# Antibody variants against the ATP synthase epsilon subunit

The target was the ATP synthase F1 sector epsilon subunit from Actinomycetes, possibly a single domain of it.

Target sequence: MASGRSLQVEVVSHEGRLWHGSAASVQIPTVDGSLGVLPGRQPLLAQLGEGAVTVTRSDEVTSFTVSGGFASVDNDYVTIVADHAIVVVQ

Starting antibody Fv: VH: QVQLVQSGAEVKKPGASVKVSCKASGYTFTSDDINWMRQAPGQGLEWMGWIFPGSGNTTYADKFQGRVTFTLDTSISTAYMELSRLRSDDTAVYYCAREKVIGRAKPHTLDIWGQGTLVTVSS VL: DVVMTQSPLSLPVTLGQPASISCRSSQSLLRIFGNLLLHWYLQKPGQSPQLLIYLASKRFSGVPDRFSGSGSGTDFTLKISRVEAEDVGVYYCMQSFQSPYTFGQGTKLEIK

Predicted starting complex, target first:
């Protein structure tokens, strides 16, 4: 494993990228339930439900309320493509 | 109309630091990453990392971790790259480039590049 | 790290003749929705790099249609149907599939 293993995360909506950065984990609200993503997860594609995407860095947490869209995980890259998304102010 | 304009050439001694500026115009500065690359004389391109002005988040290539710092002044739409503890093999042209996201889950392309900043490190 | 290998590294071409440049990645660059995260740049003498082709095959704005790109997974090709004097420079492929972003070694195209 390469040192400093982490996820690369982007959150995108109709108007472009809302967030981009590295993260230790991401929690994703899918239509089939909540999904936790850590580095090393096998590729997947999930349909977003309604709820919060939570991006966790070290001690920092950023949340996005999303409604509709999809999430993909591939080679530690997590892409959240939301039909509707609102940044939750910390 | 979209432009990235970099600061002028620098001559530095080994052990010093350099700070290169990259001023953006013609687009919403906080919407797209700024990437930094360098190119040693007669050689190819090397990626150094990126900063996302919308959040201040950074990623540094492992080779530069601990020596490079990316910063921003969003009030003047400007990104900065500071490289410390300079060595002669840090002599290069340094570039900033915008990484454009186009639509849903779409491409990360370095579509607009600055003109480059020559940094010469000599003893 | 994803290694990008270009060939040839030097490409002398007669004006008006076709040219072809190969780029190979050490792993697949295919992402969701069929996007190939492989891009081509031209650095003309004395200039900064400029984007030619993105997502393996899409021409950037203002790029003449004599430039085309293709590829699948790990093997990518840039073609110039008829080389013109303004095409002189160094061509780079670059992957943005994962950090660190990496470039090929470059292909120097010269008129001969």

All structures and outcomes here were predicted rather than measured, and real binding may differ.

## The heavy-chain loops and their light-chain neighbours

The first trial combined HC Asp33Gly in CDR-H1 with HC Gly103Tyr in CDR-H3, and it ranked far worse than the start. (HC and LC mark the antibody's heavy and light chains, each numbered sequentially; unprefixed residues are the target's.) HC Asp33 had formed a salt bridge with Arg17 and a hydrogen bond to His20, while HC Gly103 had no steady partner. Losing the carboxylate was a plausible cause, but so was adding a bulky ring, and the variant could not be placed reliably on the target.

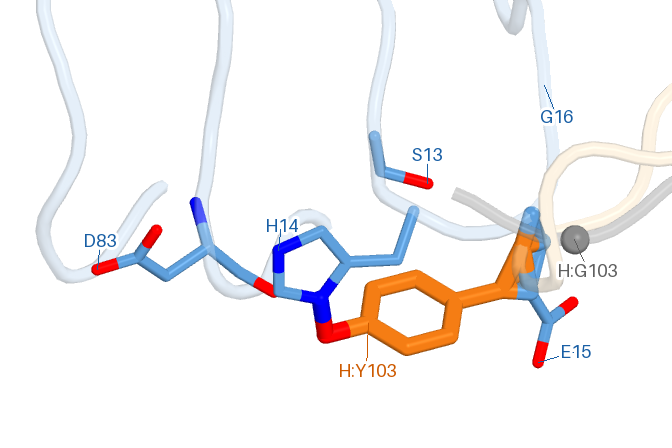
HC Gly103Tyr near target Ser13, His14, Glu15, Gly16 and Asp83, with the old binder laid onto the new pose, the old side chain gray, the new one orange and target residues blue. Here and below, any dashes link polar atoms that lie close in one sampled model; a bond that most other predictions lack is treated as absent in the text.

HC Asn57Arg in CDR-H2 with LC Arg31Gln in CDR-L1 gave a large predicted loss. In the parent, meaning the best design so far, HC Asn57 hydrogen-bonded to the His20 backbone and lay against Gly21. LC Arg31 rested on Tyr77 and paired with Asp74. Glutamine lacks the charge for that pairing, and arginine may have been too long for the asparagine's site, though the model gave no dependable pose to check.

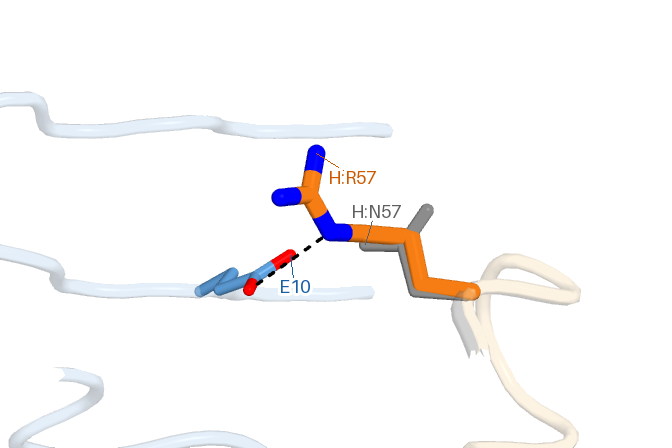
HC Asn57Arg with target Glu10, the old binder superposed on the new pose.

Next came HC Asn57Asp with LC Phe97Thr in CDR-L3, a much poorer predicted binder. Aspartate keeps asparagine's shape but cannot donate a side-chain hydrogen bond, and threonine removed the ring that had leaned on Asn75. The pose was again uncertain, and either change could have been responsible.

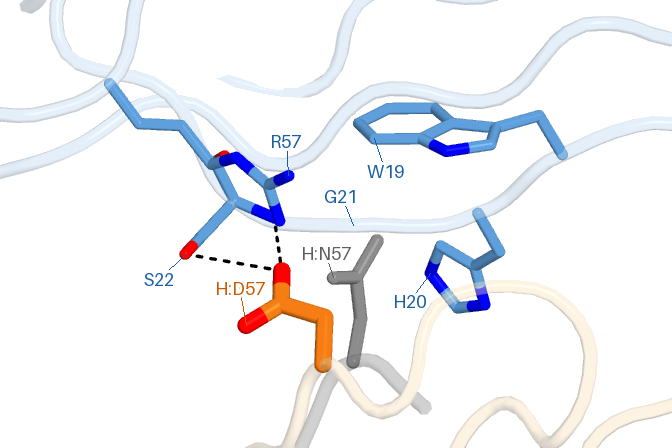
HC Asn57Asp beside target Trp19, His20, Gly21, Ser22 and Arg57.

## CDR-H3

HC Val101Tyr and HC Arg104Tyr were together predicted to be neutral, and the parent stayed. Where the valine had only grazed Arg17, HC Tyr101 packed against Val12 and Arg17. HC Tyr104 exchanged a salt bridge with Asp83 for contact with Phe70 and Val81. The added nonpolar packing may have roughly offset the lost ion pair.

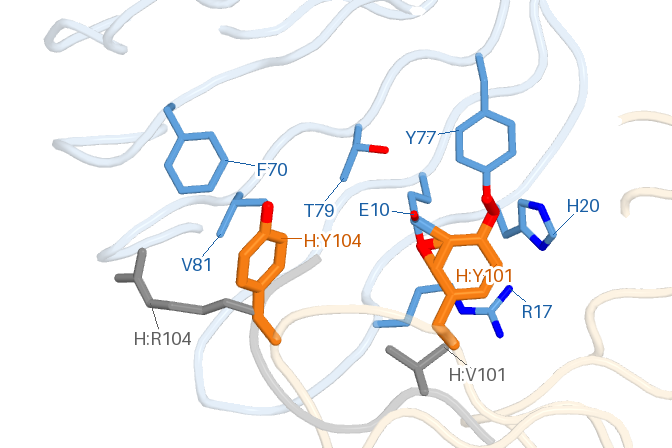
HC Arg104Tyr and HC Val101Tyr among target Glu10, Arg17, His20, Phe70, Tyr77, Thr79 and Val81.

HC Lys106Gly, tried alone, ranked better and became the parent. The lysine had held no consistent contact, and the glycine merely brushed Glu10, so direct contacts did not explain the gain. Glycine may have let the loop settle more comfortably.

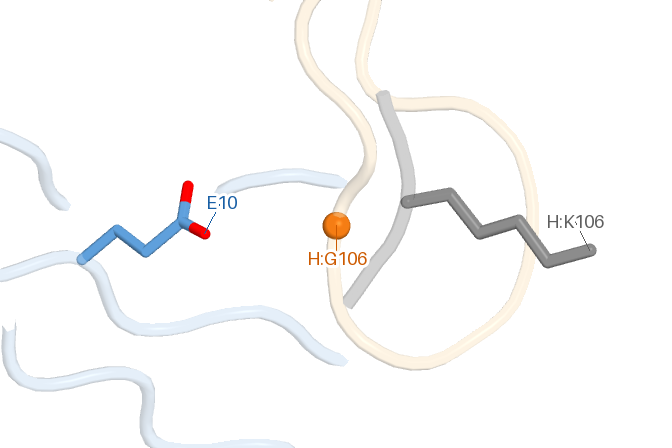
HC Lys106Gly near target Glu10.

## Around Asp74 and the Arg17 to Gly21 strand

LC Phe97Ile was predicted to be deleterious. Isoleucine still touched Asn75, but LC Arg31 lost its salt bridge and backbone hydrogen bond with Asp74, and HC Phe52 came away from Leu18. New packing of LC Phe33 on Phe70 and LC Ser99 on Gln8 apparently did not compensate. The ring may have helped position the surrounding loops.

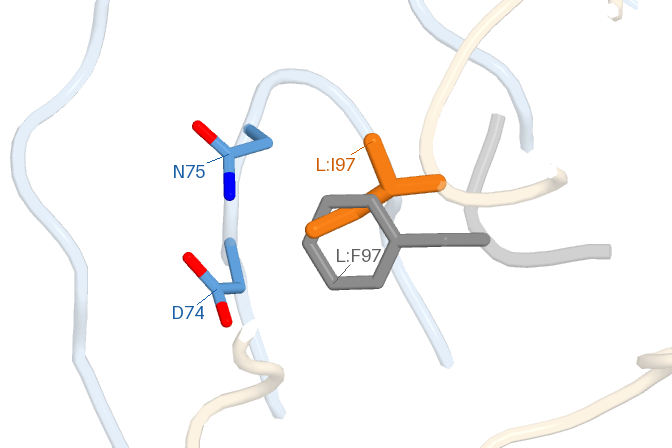
LC Phe97Ile beside target Asp74 and Asn75.

Pairing HC Glu99Tyr in CDR-H3 with LC Ile32Asn in CDR-L1 gave a variant inferior by the score. HC Glu99 had scarcely reached Arg17, whereas LC Ile32 had nestled against Pro43, Leu44 and Asp74, its backbone hydrogen-bonding to the last. A polar amide would be expected to suit that largely nonpolar patch poorly, but the pose was unreliable and the tyrosine could also have hurt.

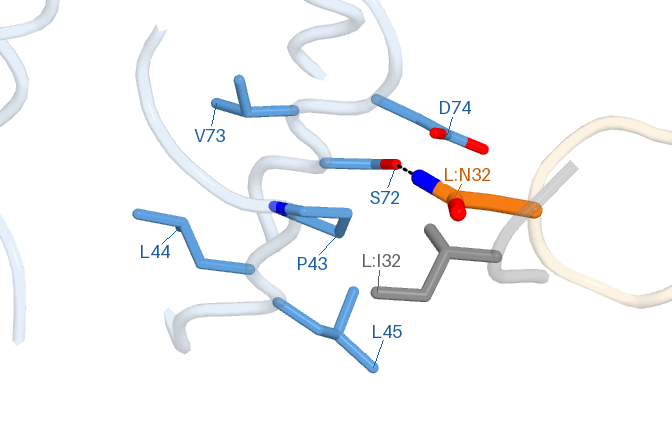
LC Ile32Asn with target Pro43, Leu44, Leu45, Ser72, Val73 and Asp74.

HC Trp50Tyr in CDR-H2 with LC Arg31Tyr ranked worse. HC Tyr50 kept the packing on His20 and Gly21 and added hydrogen bonds to Gln8 and His20. LC Tyr31 stayed on Tyr77 and bonded to Thr79 but gave up the arginine's hold on Asp74, while LC Ile32 left Pro43 and Leu44. The new hydrogen bonds may have been worth less than the original seating of CDR-L1.

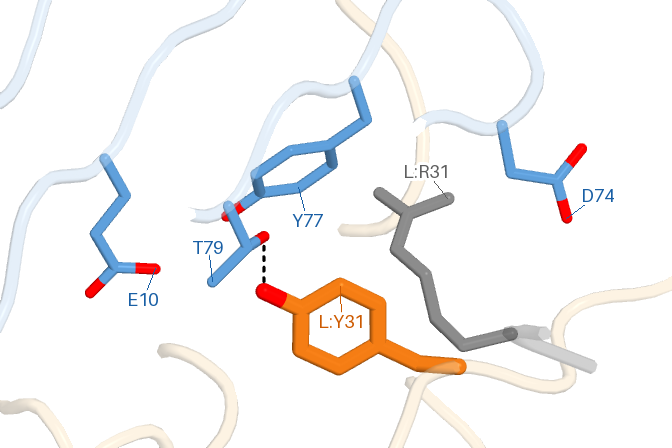
LC Arg31Tyr with target Glu10, Asp74, Tyr77 and Thr79.

The trial of HC Phe52Val in CDR-H2 and LC Leu30Ile in CDR-L1 produced a predicted loss. The phenyl ring had stretched across Arg17, Leu18, Trp19 and His20, a surface that valine could only skim, and HC Trp50 and HC Asn57 both lost Gly21. The light-chain mutation just moved a marginal contact from Asp74 to Asn75. The missing ring was therefore the likelier cause, though it was not tested alone.

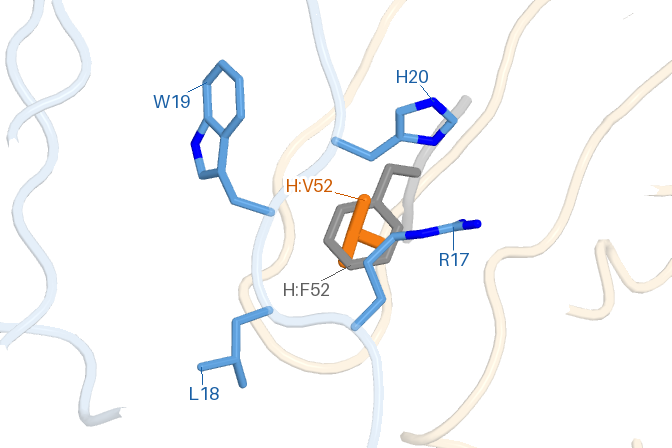
HC Phe52Val against target Arg17, Leu18, Trp19 and His20.

With HC Trp50Phe and HC Glu99Arg, the design ranked far worse. The tryptophan had covered His20 and Gly21, and the glutamate had sat at the fringe of Arg17. A smaller ring and a positive charge near that arginine were both possible liabilities, and no trustworthy pose emerged to separate them.

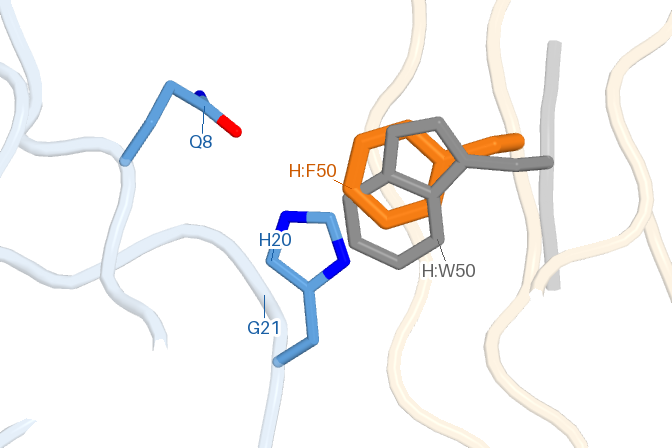
HC Trp50Phe near target Gln8, His20 and Gly21.

HC Ser55Asn in CDR-H2 and LC Phe33Val in CDR-L1 were jointly predicted to be beneficial, and both were carried forward. The serine had only lightly touched Trp19 and His20, but the longer asparagine hydrogen-bonded to the His20 backbone. LC Phe33 had pressed on Leu45 and Ser72; valine sat more lightly there and near Phe70, and LC Ile32 gained contact with Leu45. Either the new bond or an easier fit of CDR-L1 could have helped. The gain came even though LC Arg31 lost its salt bridge to Asp74.

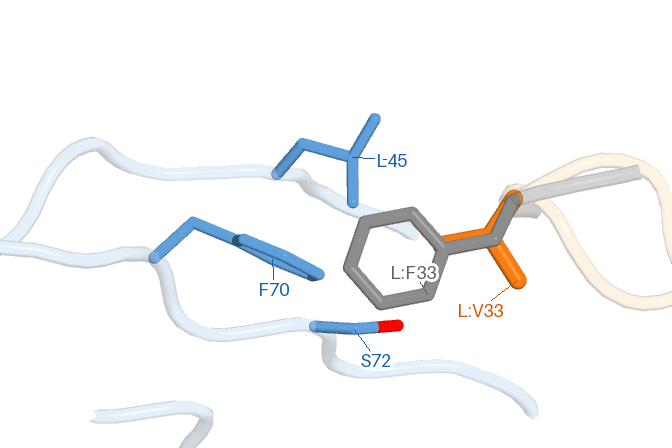
LC Phe33Val beside target Leu45, Phe70 and Ser72.

## CDR-L3 and CDR-H1

On this parent, LC Phe97Ala made a poorer predicted binder. Alanine fell short of Asn75, and hydrogen bonds from HC Arg104 to the Ala82 backbone and from HC His108 to Tyr77 disappeared. As with isoleucine, the effects spread beyond the site, suggesting that the phenylalanine supported the wider interface.

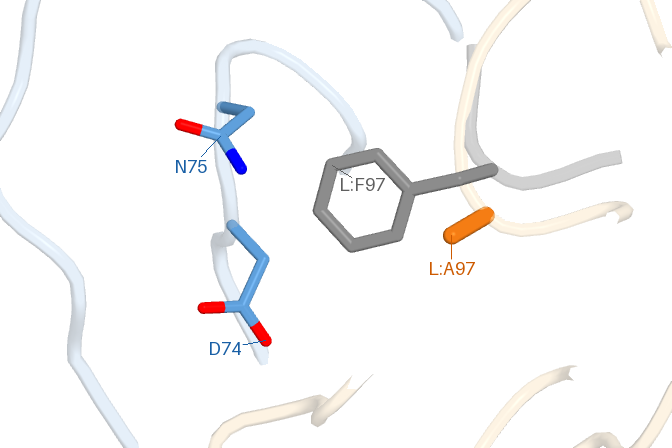
LC Phe97Ala with target Asp74 and Asn75.

HC Ser31Leu in CDR-H1 with HC Val101Ile in CDR-H3 left the rank essentially unchanged, and neither was kept. Leucine, like serine, made only glancing contact with Glu15 and Arg17. Isoleucine retained the valine's packing on Arg17 and extended to Val12, without evident benefit.

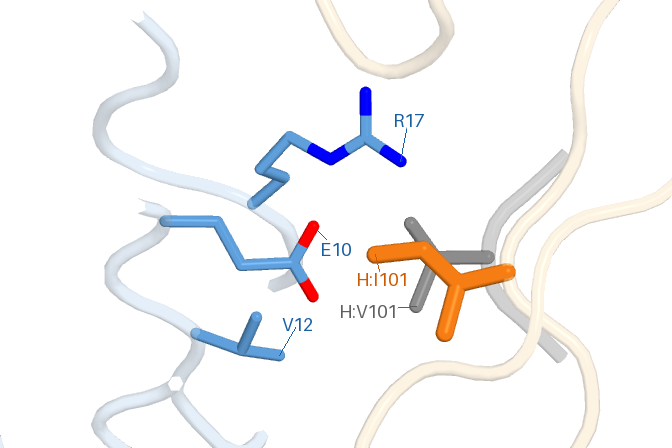
HC Val101Ile near target Glu10, Val12 and Arg17.

The combination of HC Ser31Arg and LC Ser99Tyr in CDR-L3 was superior by the score and became the parent. HC Arg31 formed a backbone-to-backbone hydrogen bond with Arg17, which did not directly involve its charge. LC Ser99 had lacked a stable partner, but the tyrosine packed on Gln8 and Tyr77, hydrogen-bonded to His20 and bonded through its backbone to Tyr77. LC Gln98 also gained Tyr77, although HC Arg104 and HC His108 shed some contacts. A ring with a polar tip seemed well matched to this mixed surface, but its share of the gain was not isolated.

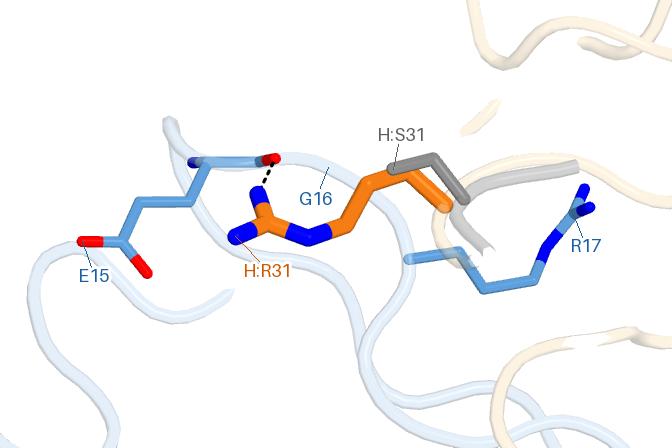
HC Ser31Arg beside target Glu15, Gly16 and Arg17.

## Around Tyr77 and Phe70

LC Arg31Asn alone brought a predicted loss. The arginine had lain along Asp74 and Tyr77, whereas asparagine hardly reached Asp74. The hydrogen bonds from HC Arg31 to Arg17 and from LC Tyr99 to His20 went too. Because this parent already lacked the Asp74 salt bridge, arginine's reach and packing probably mattered in their own right.

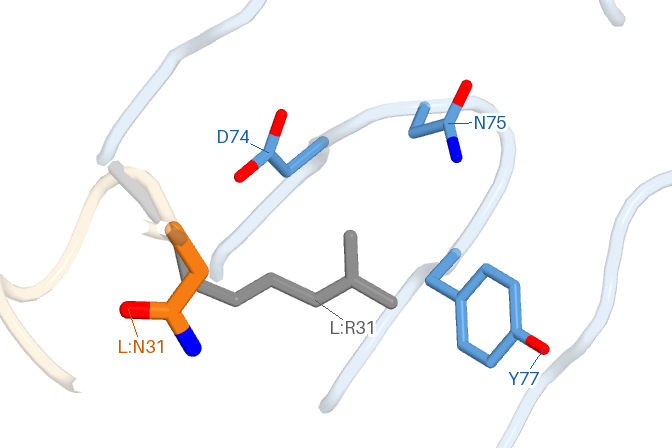
LC Arg31Asn with target Asp74, Asn75 and Tyr77.

HC Thr30Glu in CDR-H1 with LC Arg31Phe was predicted to be strongly deleterious. The threonine had been peripheral to Arg17, while the arginine had packed on Asp74 and Tyr77. A rigid, uncharged ring may have suited that acidic site badly, in keeping with the other replacements there. With no settled pose, however, the glutamate could not be excluded.

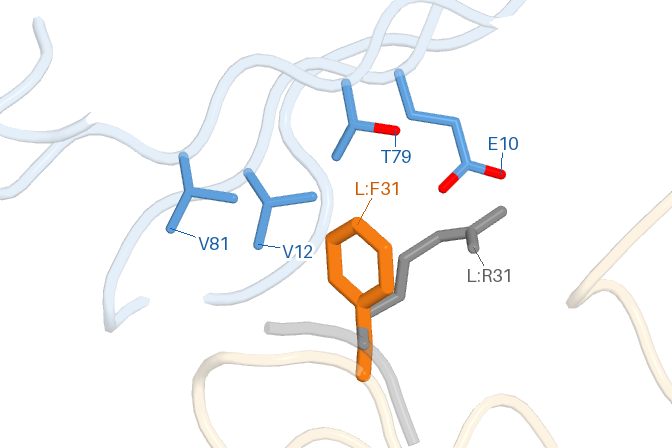
LC Arg31Phe with target Glu10, Val12, Thr79 and Val81, the old binder superposed on the new pose.

HC Arg104Ser together with LC Tyr99Gly ranked worse. Serine lost the salt bridge to Asp83 and the packing on Phe70, leaving faint contact with Phe70 and Val81. Glycine lost all of the tyrosine's contacts, and LC Gln98 slipped off Tyr77. Both truncations plausibly contributed, even though HC His108 regained its bond to Tyr77.

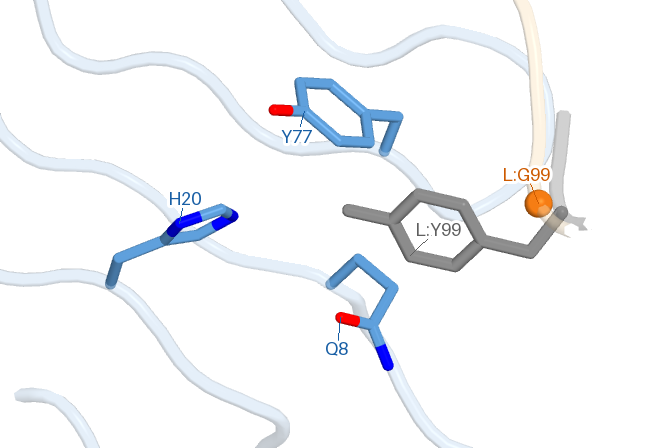
LC Tyr99Gly near target Gln8, His20 and Tyr77.

## The whole interface

The best design carried HC Ser31Arg, HC Ser55Asn, HC Lys106Gly, LC Phe33Val and LC Ser99Tyr. It ranked far better than the start, and its interface was predicted with confidence.

Final sequence: VH: QVQLVQSGAEVKKPGASVKVSCKASGYTFTRDDINWMRQAPGQGLEWMGWIFPGNGNTTYADKFQGRVTFTLDTSISTAYMELSRLRSDDTAVYYCAREKVIGRAGPHTLDIWGQGTLVTVSS VL: DVVMTQSPLSLPVTLGQPASISCRSSQSLLRIVGNLLLHWYLQKPGQSPQLLIYLASKRFSGVPDRFSGSGSGTDFTLKISRVEAEDVGVYYCMQSFQYPYTFGQGTKLEIK

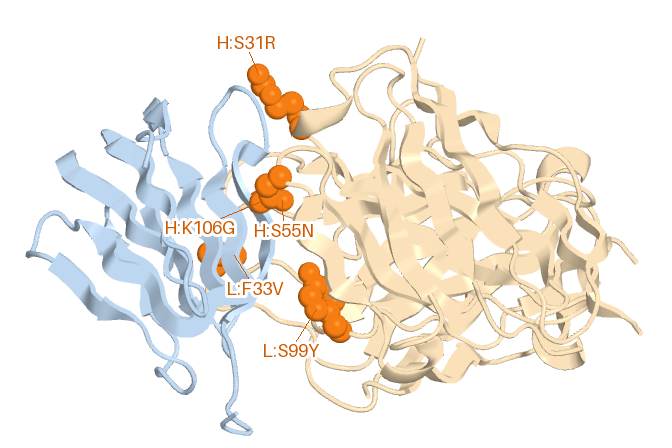
The final complex, with the target pale blue, the binder pale orange and side chains that differ from the start as orange spheres.

Along the target's Arg17 to Gly21 strand, the predictions favored aromatic cover from HC Trp50 and HC Phe52, a carboxylate at HC Asp33 facing Arg17, and amides at HC Asn55 and HC Asn57 to bond with the His20 backbone. In CDR-H3 they preferred glycine to lysine at HC position 106, with HC His108 bonding to Glu10 and Arg17 and HC Arg104 spanning Phe70 and Asp83. Tyrosines at HC positions 101 and 104 were tolerated together but added nothing.

In the light chain they favored the long, basic LC Arg31 over Asp74 and Tyr77, the aliphatic LC Ile32 and LC Val33 around Leu45, and the rings of LC Phe97 and LC Tyr99. Single mutations supported the preferences for HC Gly106, LC Arg31 and LC Phe97; the rest were inferred from paired changes or modelled contacts. Overall, the predictions argued against shrinking the CDR-H2 or CDR-L3 aromatics, replacing LC Arg31 or HC Asn57, making LC position 32 polar, or removing the antibody's acidic side chains near Arg17.